# A nanobody against a Vibrio DUF3718 protein

An aspartate stands out on the target, a DUF3718 domain-containing protein from Vibrio. It is a negative charge in a largely hydrophobic strand, which lies beside a helix rich in alanine and leucine. The binder is a 126-residue nanobody. All structures and binding effects described here are computed, and none has been measured.

Target sequence: MKRTFAYLLSILCALPIYAGQTKSNLTIEHLRVRKSVAYIKFSECSYYSRVYLNSEYEKLMYSVATAAALANKRVSVEFNGDDCSKKELELVYIDVLTV

Starting nanobody: QVQLVESGGGPVEAGGSLRLSCAASGRTSSRYFRAWFRQAPGKEREFLSVLLTAFGLTSIADSVKGRFTMSRDPAKITVYLQMNGLKPEDTAVYYCAAVKYLSVRKEGIRVDVYDWGQGTQVTVSS

Predicted structure:
């Protein structure tokens, strides 16, 4: 199997500590879209998570979530915050494993 | 295993258009996560496009944005790559791919491939 990946360019300097929480193997229960914001309810979370649809990467994150839900695939995400016990935490990234 | 069959390649004049097809058989998950790559002589395979086929949404590499469009047949598991305004530098073998892993981050996307098609040659003449 051949892997292709893009390098994340990171500058080796003192970056601020980012206190986001990563959760793996989340199941998407509900998806809702409003004008410029989408909401994702993960079964394993107490509250909806939020994706602002302002940039191409944010729109693609939501599109991946919708495709994963339809394909019955679980996702791994990072929240912009402590965990998904808080209301309307933003997603920072989304990963899907299709196999 | 998924089987991927590309078609629609061939010679074309600069400024011309081609539509590549990728038929797939196998796992249901290959219906939702397909990608196009290309490999020019002496170069690494280059990601072009990923299609989230359940909803017809795509992501396209900046190098071909505005010229290439990925789409699907909603009734079938065939995906297409429409290539317009072709240039000699688009000469390559074009590969359909079944996506194993997709990561979407602010810094970019990562696409890991489960299976490749055999490829179809596109040759763009001056």
């Amino acid at each position: 199997m051949k892997r292709t990946f893009a390098y994340l360019l990171s500058i080796l300097c003192a970056l601020p500590i980012y206190a986001g929480q990563t959760k793996s193997n989340l199941t998407i229960e509900h998806l809702r879209v409003r004008k410029s914001v989408a909401y994702i309810k993960f079964s394993e979370c107490s509250y909806y998570s939020r994706v602002y649809l302002n940039s191409e990467y944010e729109k693609l994150m939501y599109s991946v979530a919708t495709a994963a839900a339809l394909a019955n695939k679980r996702v791994s995400v990072e929240f912009n915050g402590d965990d998904c016990s808080k209301k309307e935490l933003e997603l920072v990234y989304i990963d899907v494993l299709t196999v | 295993q998924v089987q991927l069959v590309e078609s629609g390649g061939g010679p074309v004049e600069a400024g011309g258009s081609l539509r590549l097809s990728c038929a797939a058989s196998g796992r249901t998950s290959s219906r939702y996560f397909r990608a196009w790559f290309r490999q020019a002589p002496g170069k690494e395979r280059e990601f072009l496009s990923v299609l989230l086929t359940a909803f017809g949404l795509t992501s396209i590499a900046d190098s071909v944005k505005g010229r290439f469009t990925m789409s699907r047949d909603p009734a079938k598991i065939t995906v297409y790559l429409q290539m317009n305004g072709l240039k000699p530098e688009d000469t390559a073998v074009y590969y359909c791919a079944a996506v194993k892993y997709l990561s979407v981050r602010k810094e970019g996307i990562r696409v890991d491939v489960y299976d490749w098609g055999q490829g179809t040659q596109v040759t763009v003449s001056s």

Numbering runs sequentially along each chain and follows no antibody scheme. The nanobody's CDR3 loop pairs with the target strand around that aspartate, Asp95, while CDR1 and CDR2 rest on the helix. Mutations are always in the nanobody, and each variant is compared with the parent sequence, the best design up to that point.

## The target's strand and neighboring helix

The first variant is F55Y + L102K. In CDR2, Phe55 rests on target Thr66 and Leu70; in CDR3, Leu102 touches target Val64 and pairs its backbone with Val96. By the model, the variant is much less likely to bind, and it has no reliable pose. Burying a lysine charge among valines is a plausible cause, though the added hydroxyl may contribute.

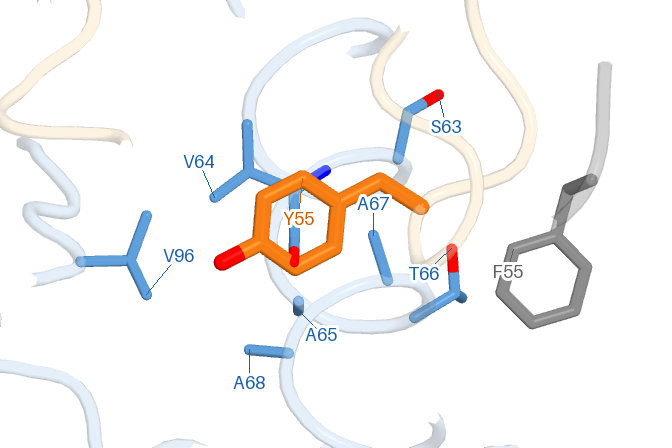
F55Y is overlaid on the parent's pose near target Thr66 and Ala67, with the old side chain gray, the new one orange and target residues blue. Dashes in these pictures mark polar contacts in a single prediction; the text follows the consensus of the predictions, so the two can differ.

R105L + K106L replaces neighboring positive charges in CDR3. Arg105 lies against target Tyr93 and forms a salt bridge with Asp95, while Lys106 leans on target Tyr57. Predicted binding becomes far less likely, and no convincing complex emerges. Leucine cannot pair with a carboxylate, so the missing salt bridge is a natural suspect.

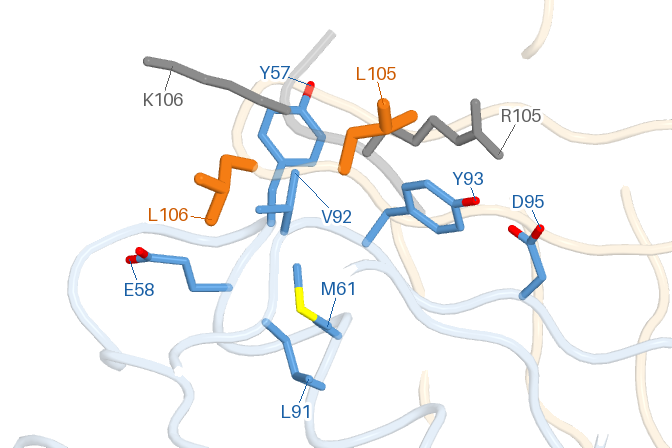
R105L + K106L is shown with target Tyr57, Tyr93 and Asp95.

Y101L + Y114W changes two CDR3 tyrosines. Tyr101 covers target Asp95 and Leu97 and hydrogen-bonds to the aspartate, and Tyr114 touches target Val99. The model finds this variant much less likely to bind and cannot place it with confidence. Leucine may cover the strand less well than a flat ring, or tryptophan may be too bulky.

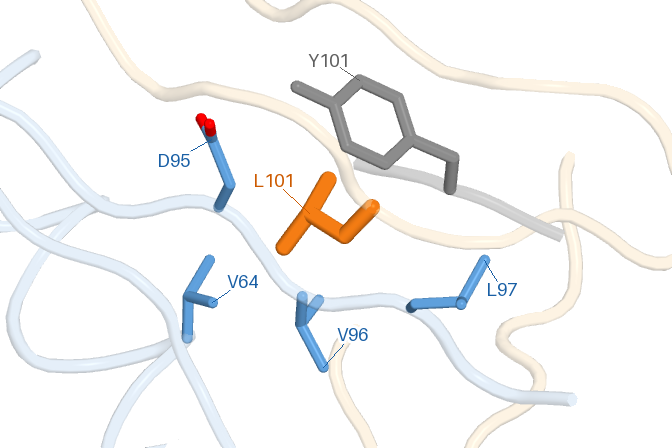
Y101L is overlaid on the parent's pose beside target Asp95 and Leu97.

In A54P + S103I, the outgoing Ala54 of CDR2 contacts target Leu70, and Ser103 of CDR3 hydrogen-bonds to target Asp95. The computed chance of binding falls steeply, leaving no trustworthy pose. Isoleucine puts hydrocarbon where the aspartate had a polar partner, and proline could also distort CDR2.

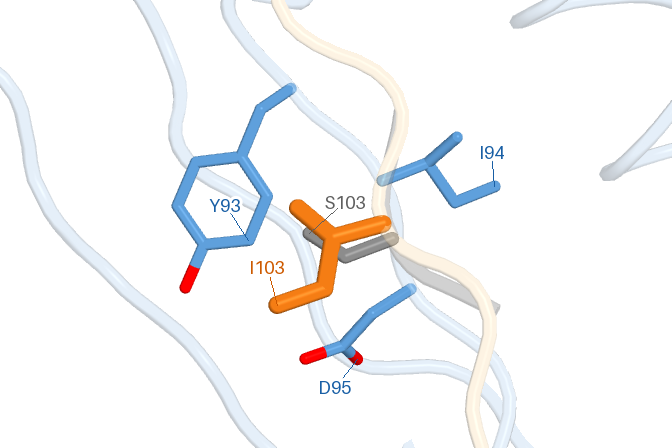
S103I is shown beside target Tyr93, Ile94 and Asp95.

Y32R + D112S alters CDR1's Tyr32, which sits on target Leu70 and Ala71, and CDR3's Asp112, which forms a salt bridge with target Arg3. The model rates it less likely to bind. The nanobody shifts: Arg32 moves to target Val99, Ser112 has no stable partner, and CDR2 loses some helix contacts while gaining another at Ala67. A charged side chain probably suits the nonpolar end of the helix poorly.

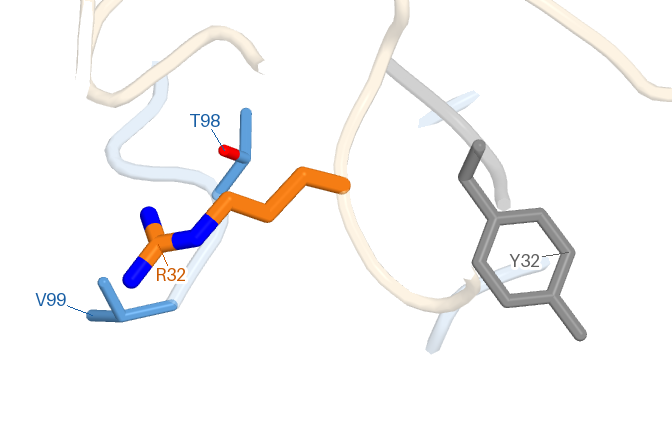
Y32R is shown near target Thr98 and Val99, with the old binder overlaid on the new pose.

Y101F + I109L makes conservative changes in CDR3. Tyr101 lies over target Asp95 and Leu97, hydrogen-bonding to the former, while Ile109 only grazes target Ala6 and Leu60. This variant is more likely to bind, by the model, and becomes the parent sequence. Phe101 covers the same residues without the hydrogen bond, and Leu109 settles against target Leu60. The nanobody's Val104 also reaches target Val64, while Phe55 leaves Thr66. The tyrosine hydroxyl appears dispensable, and closer hydrophobic packing may explain the gain, although neither mutation is tested alone.

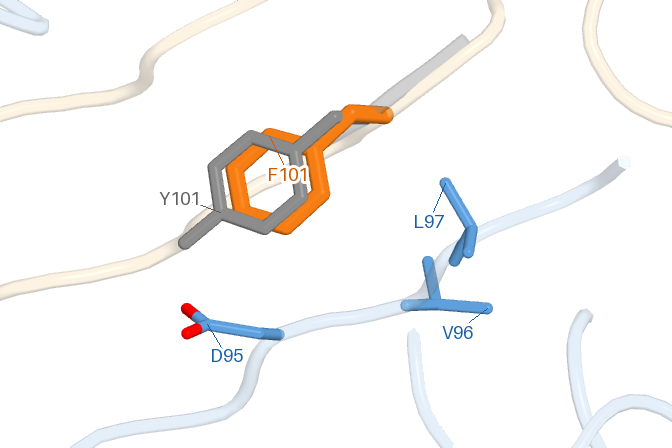
Y101F is shown with target Asp95, Val96 and Leu97.

## Where CDR3 pairs with the strand

L102D + R105M replaces Leu102, whose backbone and side chain both now engage target Val96, and Arg105, the partner of target Tyr93 and Asp95. Binding is predicted to be far less likely, with no dependable pose. The pair removes a positive charge and adds a negative one near Asp95. As with the earlier lysine, a charge at position 102 may also be costly to bury.

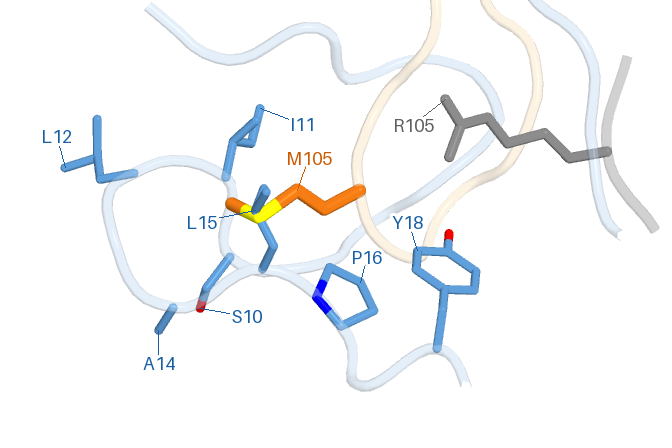
R105M is overlaid on the parent's pose, with target residues including Leu12, Leu15 and Tyr18.

V104P + L109Y concerns a hydrophobic patch. Val104 nestles among target Leu60, Met61, Val64 and Ile94, bonding to the Ile94 backbone, and Leu109 also touches Leu60. The model makes binding much less likely and settles on no clear arrangement. Proline lacks the backbone NH used in strand pairing, and tyrosine may crowd the patch.

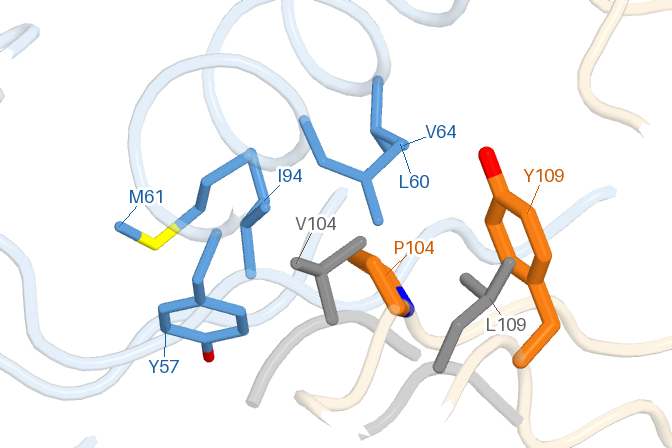
V104P + L109Y is shown with target Leu60, Met61, Val64 and Ile94.

Next comes S103N + R110Q. Ser103 hydrogen-bonds to target Asp95, while Arg110 has no persistent target contact in this parent. The variant is less likely to bind in the calculation. Asn103 touches Asp95 without the hydrogen bond, and Gln110 remains unengaged. The nanobody's Arg105 loses its salt bridge, and Val104 loses packing with target Val64 and Ile94, suggesting that a larger residue at 103 disturbs its neighbors.

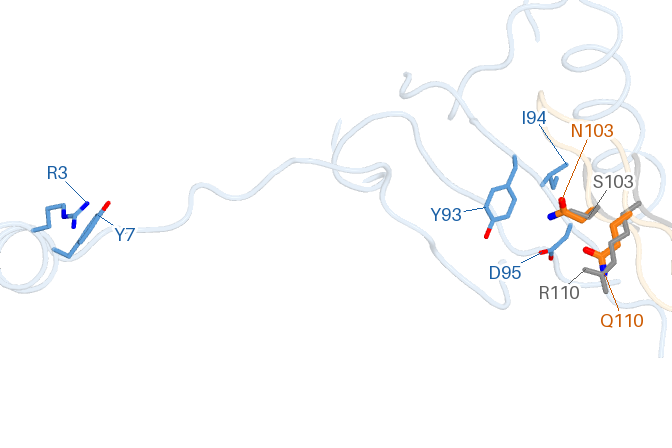
S103N + R110Q is shown with target Arg3, Tyr93 and Asp95.

L57Y + R105Q exchanges CDR2's Leu57, which touches target Ser63, and Arg105, which spans target Tyr93 and Asp95. The modelled likelihood of binding drops. The nanobody's new Tyr57 spreads over target Lys59, Leu60 and Ser63, and Phe55 regains Thr66. Gln105 keeps the Tyr93 contact but has no salt bridge, a loss that the extra helix contacts apparently cannot offset.

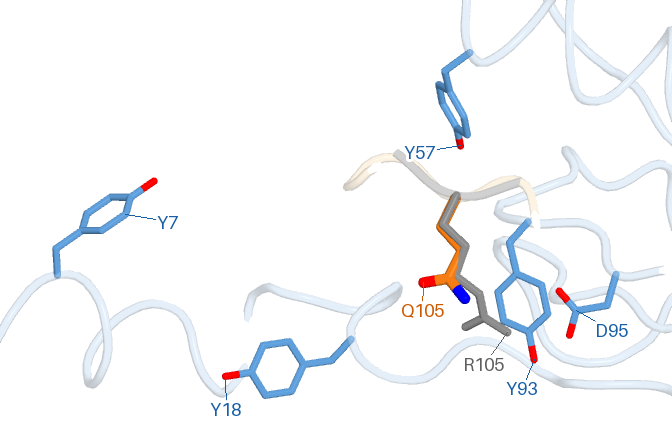
R105Q is shown with target Tyr57, Tyr93 and Asp95.

## The end of the helix, beneath CDR1

F33M + D112Y replaces CDR1's Phe33, which bridges target Ala67 and Ala71 on the helix and Val96 and Thr98 on the strand side. Asp112 has no stable contact in this parent. By the model, the result is much less likely to bind. The pose slides, Met33 retains only target Thr98, Tyr112 finds no partner, and the nanobody's Leu57 leaves Ser63. A flexible methionine probably fills this groove less well than a rigid ring.

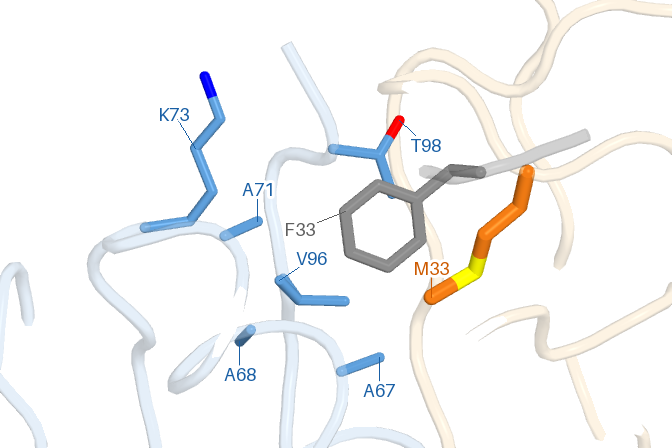
F33M is shown with target Ala67, Ala71, Val96 and Thr98.

Y32L + L57T shrinks two side chains: Tyr32, now touching only target Ala71, and Leu57, which rests on target Ser63. The model judges it more likely to bind, so it becomes the parent sequence. Leu32 fits among target Ala67, Ala71, Lys73 and Thr98, while Thr57 just brushes Ser63. The nanobody's Phe33 gives up Ala67, and Phe55 recovers Thr66. Leucine seems to enter a recess that tyrosine cannot, though the threonine may share the credit.

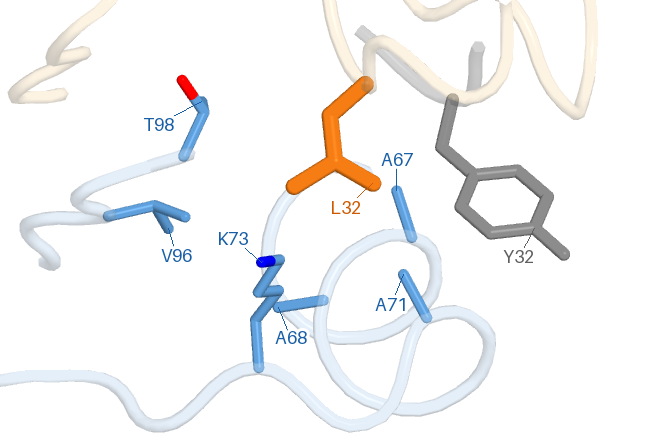
Y32L is shown with target Ala67, Ala71, Lys73 and Thr98.

L32F + D112E enlarges Leu32, seated among target Ala67, Ala71, Lys73 and Thr98, and lengthens the unengaged Asp112. Predicted binding becomes less likely. The pose shifts, Phe32 ends up on target Val99, and Glu112 makes no lasting contact. The nanobody's Phe33 trades Val96 for Ala67, and Phe55 loses Thr66. The recess may be too tight for a ring.

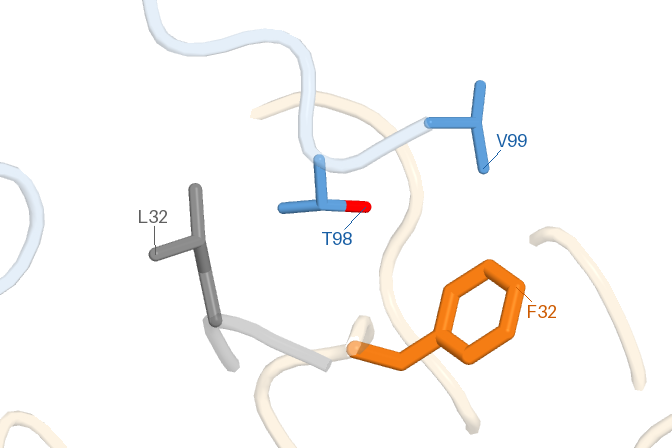
L32F is shown near target Thr98 and Val99, with the old binder overlaid on the new pose.

L32I + L52R changes that same leucine and CDR2's Leu52, which lies on target Ser63 and Val64. The variant is far less likely to bind, according to the model. Ile32 keeps only target Ala71 and Thr98. Arg52 hydrogen-bonds to target Ser63 and Thr66 and reaches Ala67, but leaves Val64. Those bonds may not repay the cost of partly burying a charge, and isoleucine's early branch may fit the recess poorly.

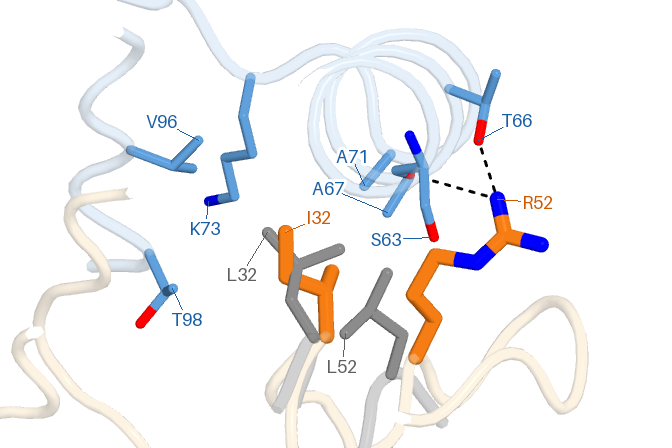
L32I + L52R is shown with target Ser63, Thr66, Ala71 and Thr98.

L32R + F101I replaces Leu32 in its recess by target Ala71 and the Phe101 ring over target Asp95 and Leu97. The computed chance of binding is much lower. The nanobody docks differently, with Arg32 on target Ala67 and Ile101 over on Leu60 and Val64. Both changes echo earlier losses, a charge at 32 and a missing ring at 101, and either could unseat the binder.

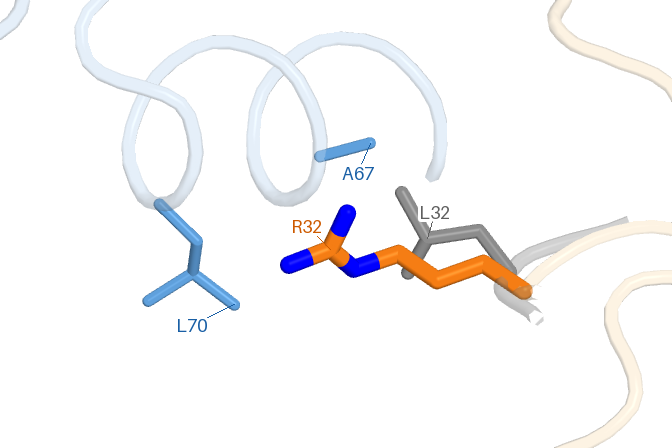
L32R is shown near target Ala67 and Leu70, with the old binder overlaid on the new pose.

## The helix face, beneath CDR2 and CDR3

A54S + T58S changes CDR2 residues that hold no steady contact with the target in this parent. The variant is about as likely to bind, by the model, and the parent stays. Ser54 skims target Ala67, and Ser58 remains unengaged. Small substitutions at the rim seem to matter little.

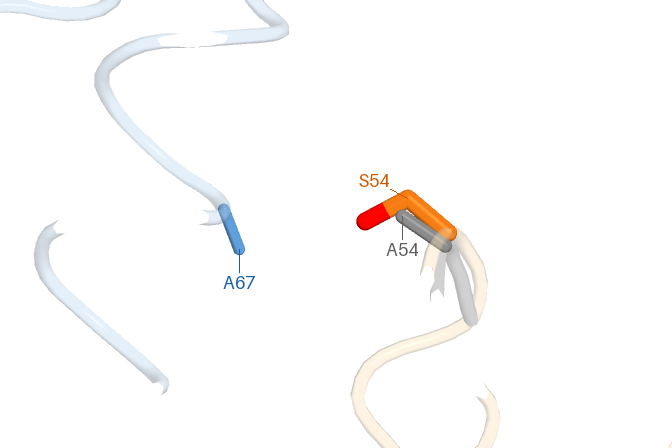
A54S is shown beside target Ala67.

F55Y + S103G adds a hydroxyl to Phe55, on target Thr66 and Leu70, and removes the Ser103 side chain that bonds to target Asp95. The model considers it less likely to bind. Tyr55 keeps only Thr66, Gly103 hardly reaches target Ile94 and Asp95, and the nanobody's Leu32 loses Lys73. Glycine gives up the hydrogen bond and may loosen the paired strand, though the tyrosine's effect cannot be separated.

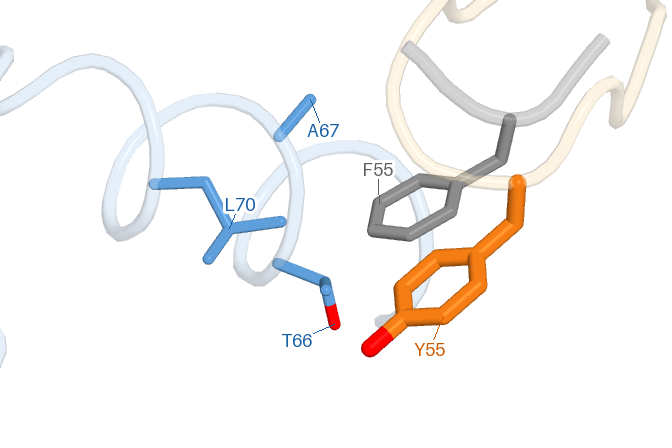
F55Y is shown with target Thr66, Ala67 and Leu70.

F55D + K106P again takes Phe55 from target Thr66 and Leu70, and replaces Lys106, which leans on target Tyr57. The predicted likelihood of binding is essentially unchanged, and the parent is kept. Asp55 only grazes target Ser63, the nanobody's Ala54 gains Ala67, and Pro106 preserves the Tyr57 contact. Unless the mutations offset each other, neither the ring at 55 nor the charge at 106 is essential. That points toward their partner mutations as causes of the earlier losses.

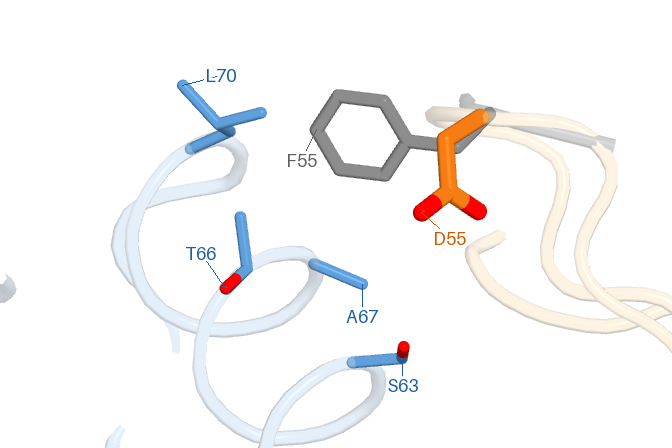
F55D is shown with target Ser63, Thr66, Ala67 and Leu70.

S59D + V104I alters CDR2's Ser59, which touches target Leu60, and Val104, which sits among target Leu60, Met61, Val64 and Ile94. This variant is less likely to bind, by the model. Asp59 still touches Leu60, while Ile104 keeps all of valine's contacts and adds target Tyr57. The contacts do not explain the decline; a charge beside leucine or crowding at 104 are both possible.

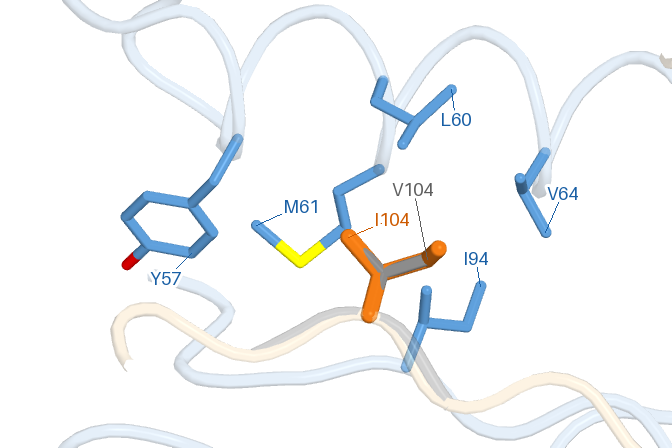
V104I is shown with target Tyr57, Leu60, Met61, Val64 and Ile94.

## The resulting interface

The best design carries Y32L + L57T + Y101F + I109L. By the model, it is much more likely to bind than the starting nanobody, and its interface is predicted with confidence.

Final nanobody: QVQLVESGGGPVEAGGSLRLSCAASGRTSSRLFRAWFRQAPGKEREFLSVLLTAFGTTSIADSVKGRFTMSRDPAKITVYLQMNGLKPEDTAVYYCAAVKFLSVRKEGLRVDVYDWGQGTQVTVSS

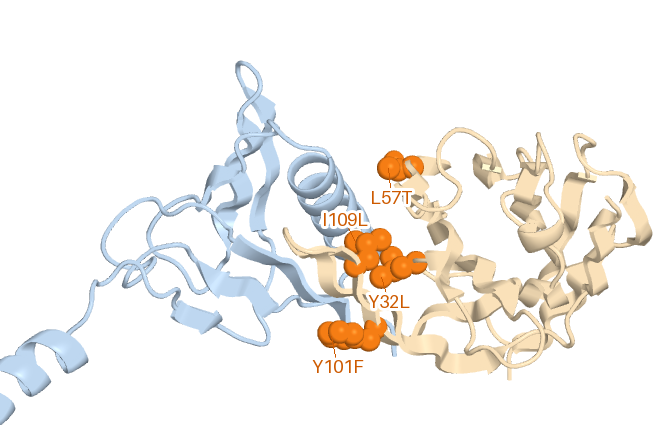
The final complex is shown with the target pale blue, the binder pale orange and side chains that differ from the start as orange spheres.

The predictions favor a CDR3 that pairs its backbone with target Ile94, Val96 and Thr98. Along that loop, they favor an aromatic ring at 101, an uncharged hydrophobic residue at 102, and Ser103 and Arg105 as partners for target Asp95. Val104 and Leu109 cover the patch around target Leu60. In CDR1, Leu32 suits the recess by target Ala71 and Phe33 spans the groove between helix and strand, while CDR2's Leu52 covers target Val64. Nanobody positions 54, 55, 58 and 106 appear more tolerant.

Because the mutations come in pairs, these preferences remain inferences. The predictions argue against charges at 32, 52, 59 or 102, rings at 32, proline at 104, and removing the serine or arginine that serves target Asp95. Extra contacts alone do not make a variant more likely to bind in the model.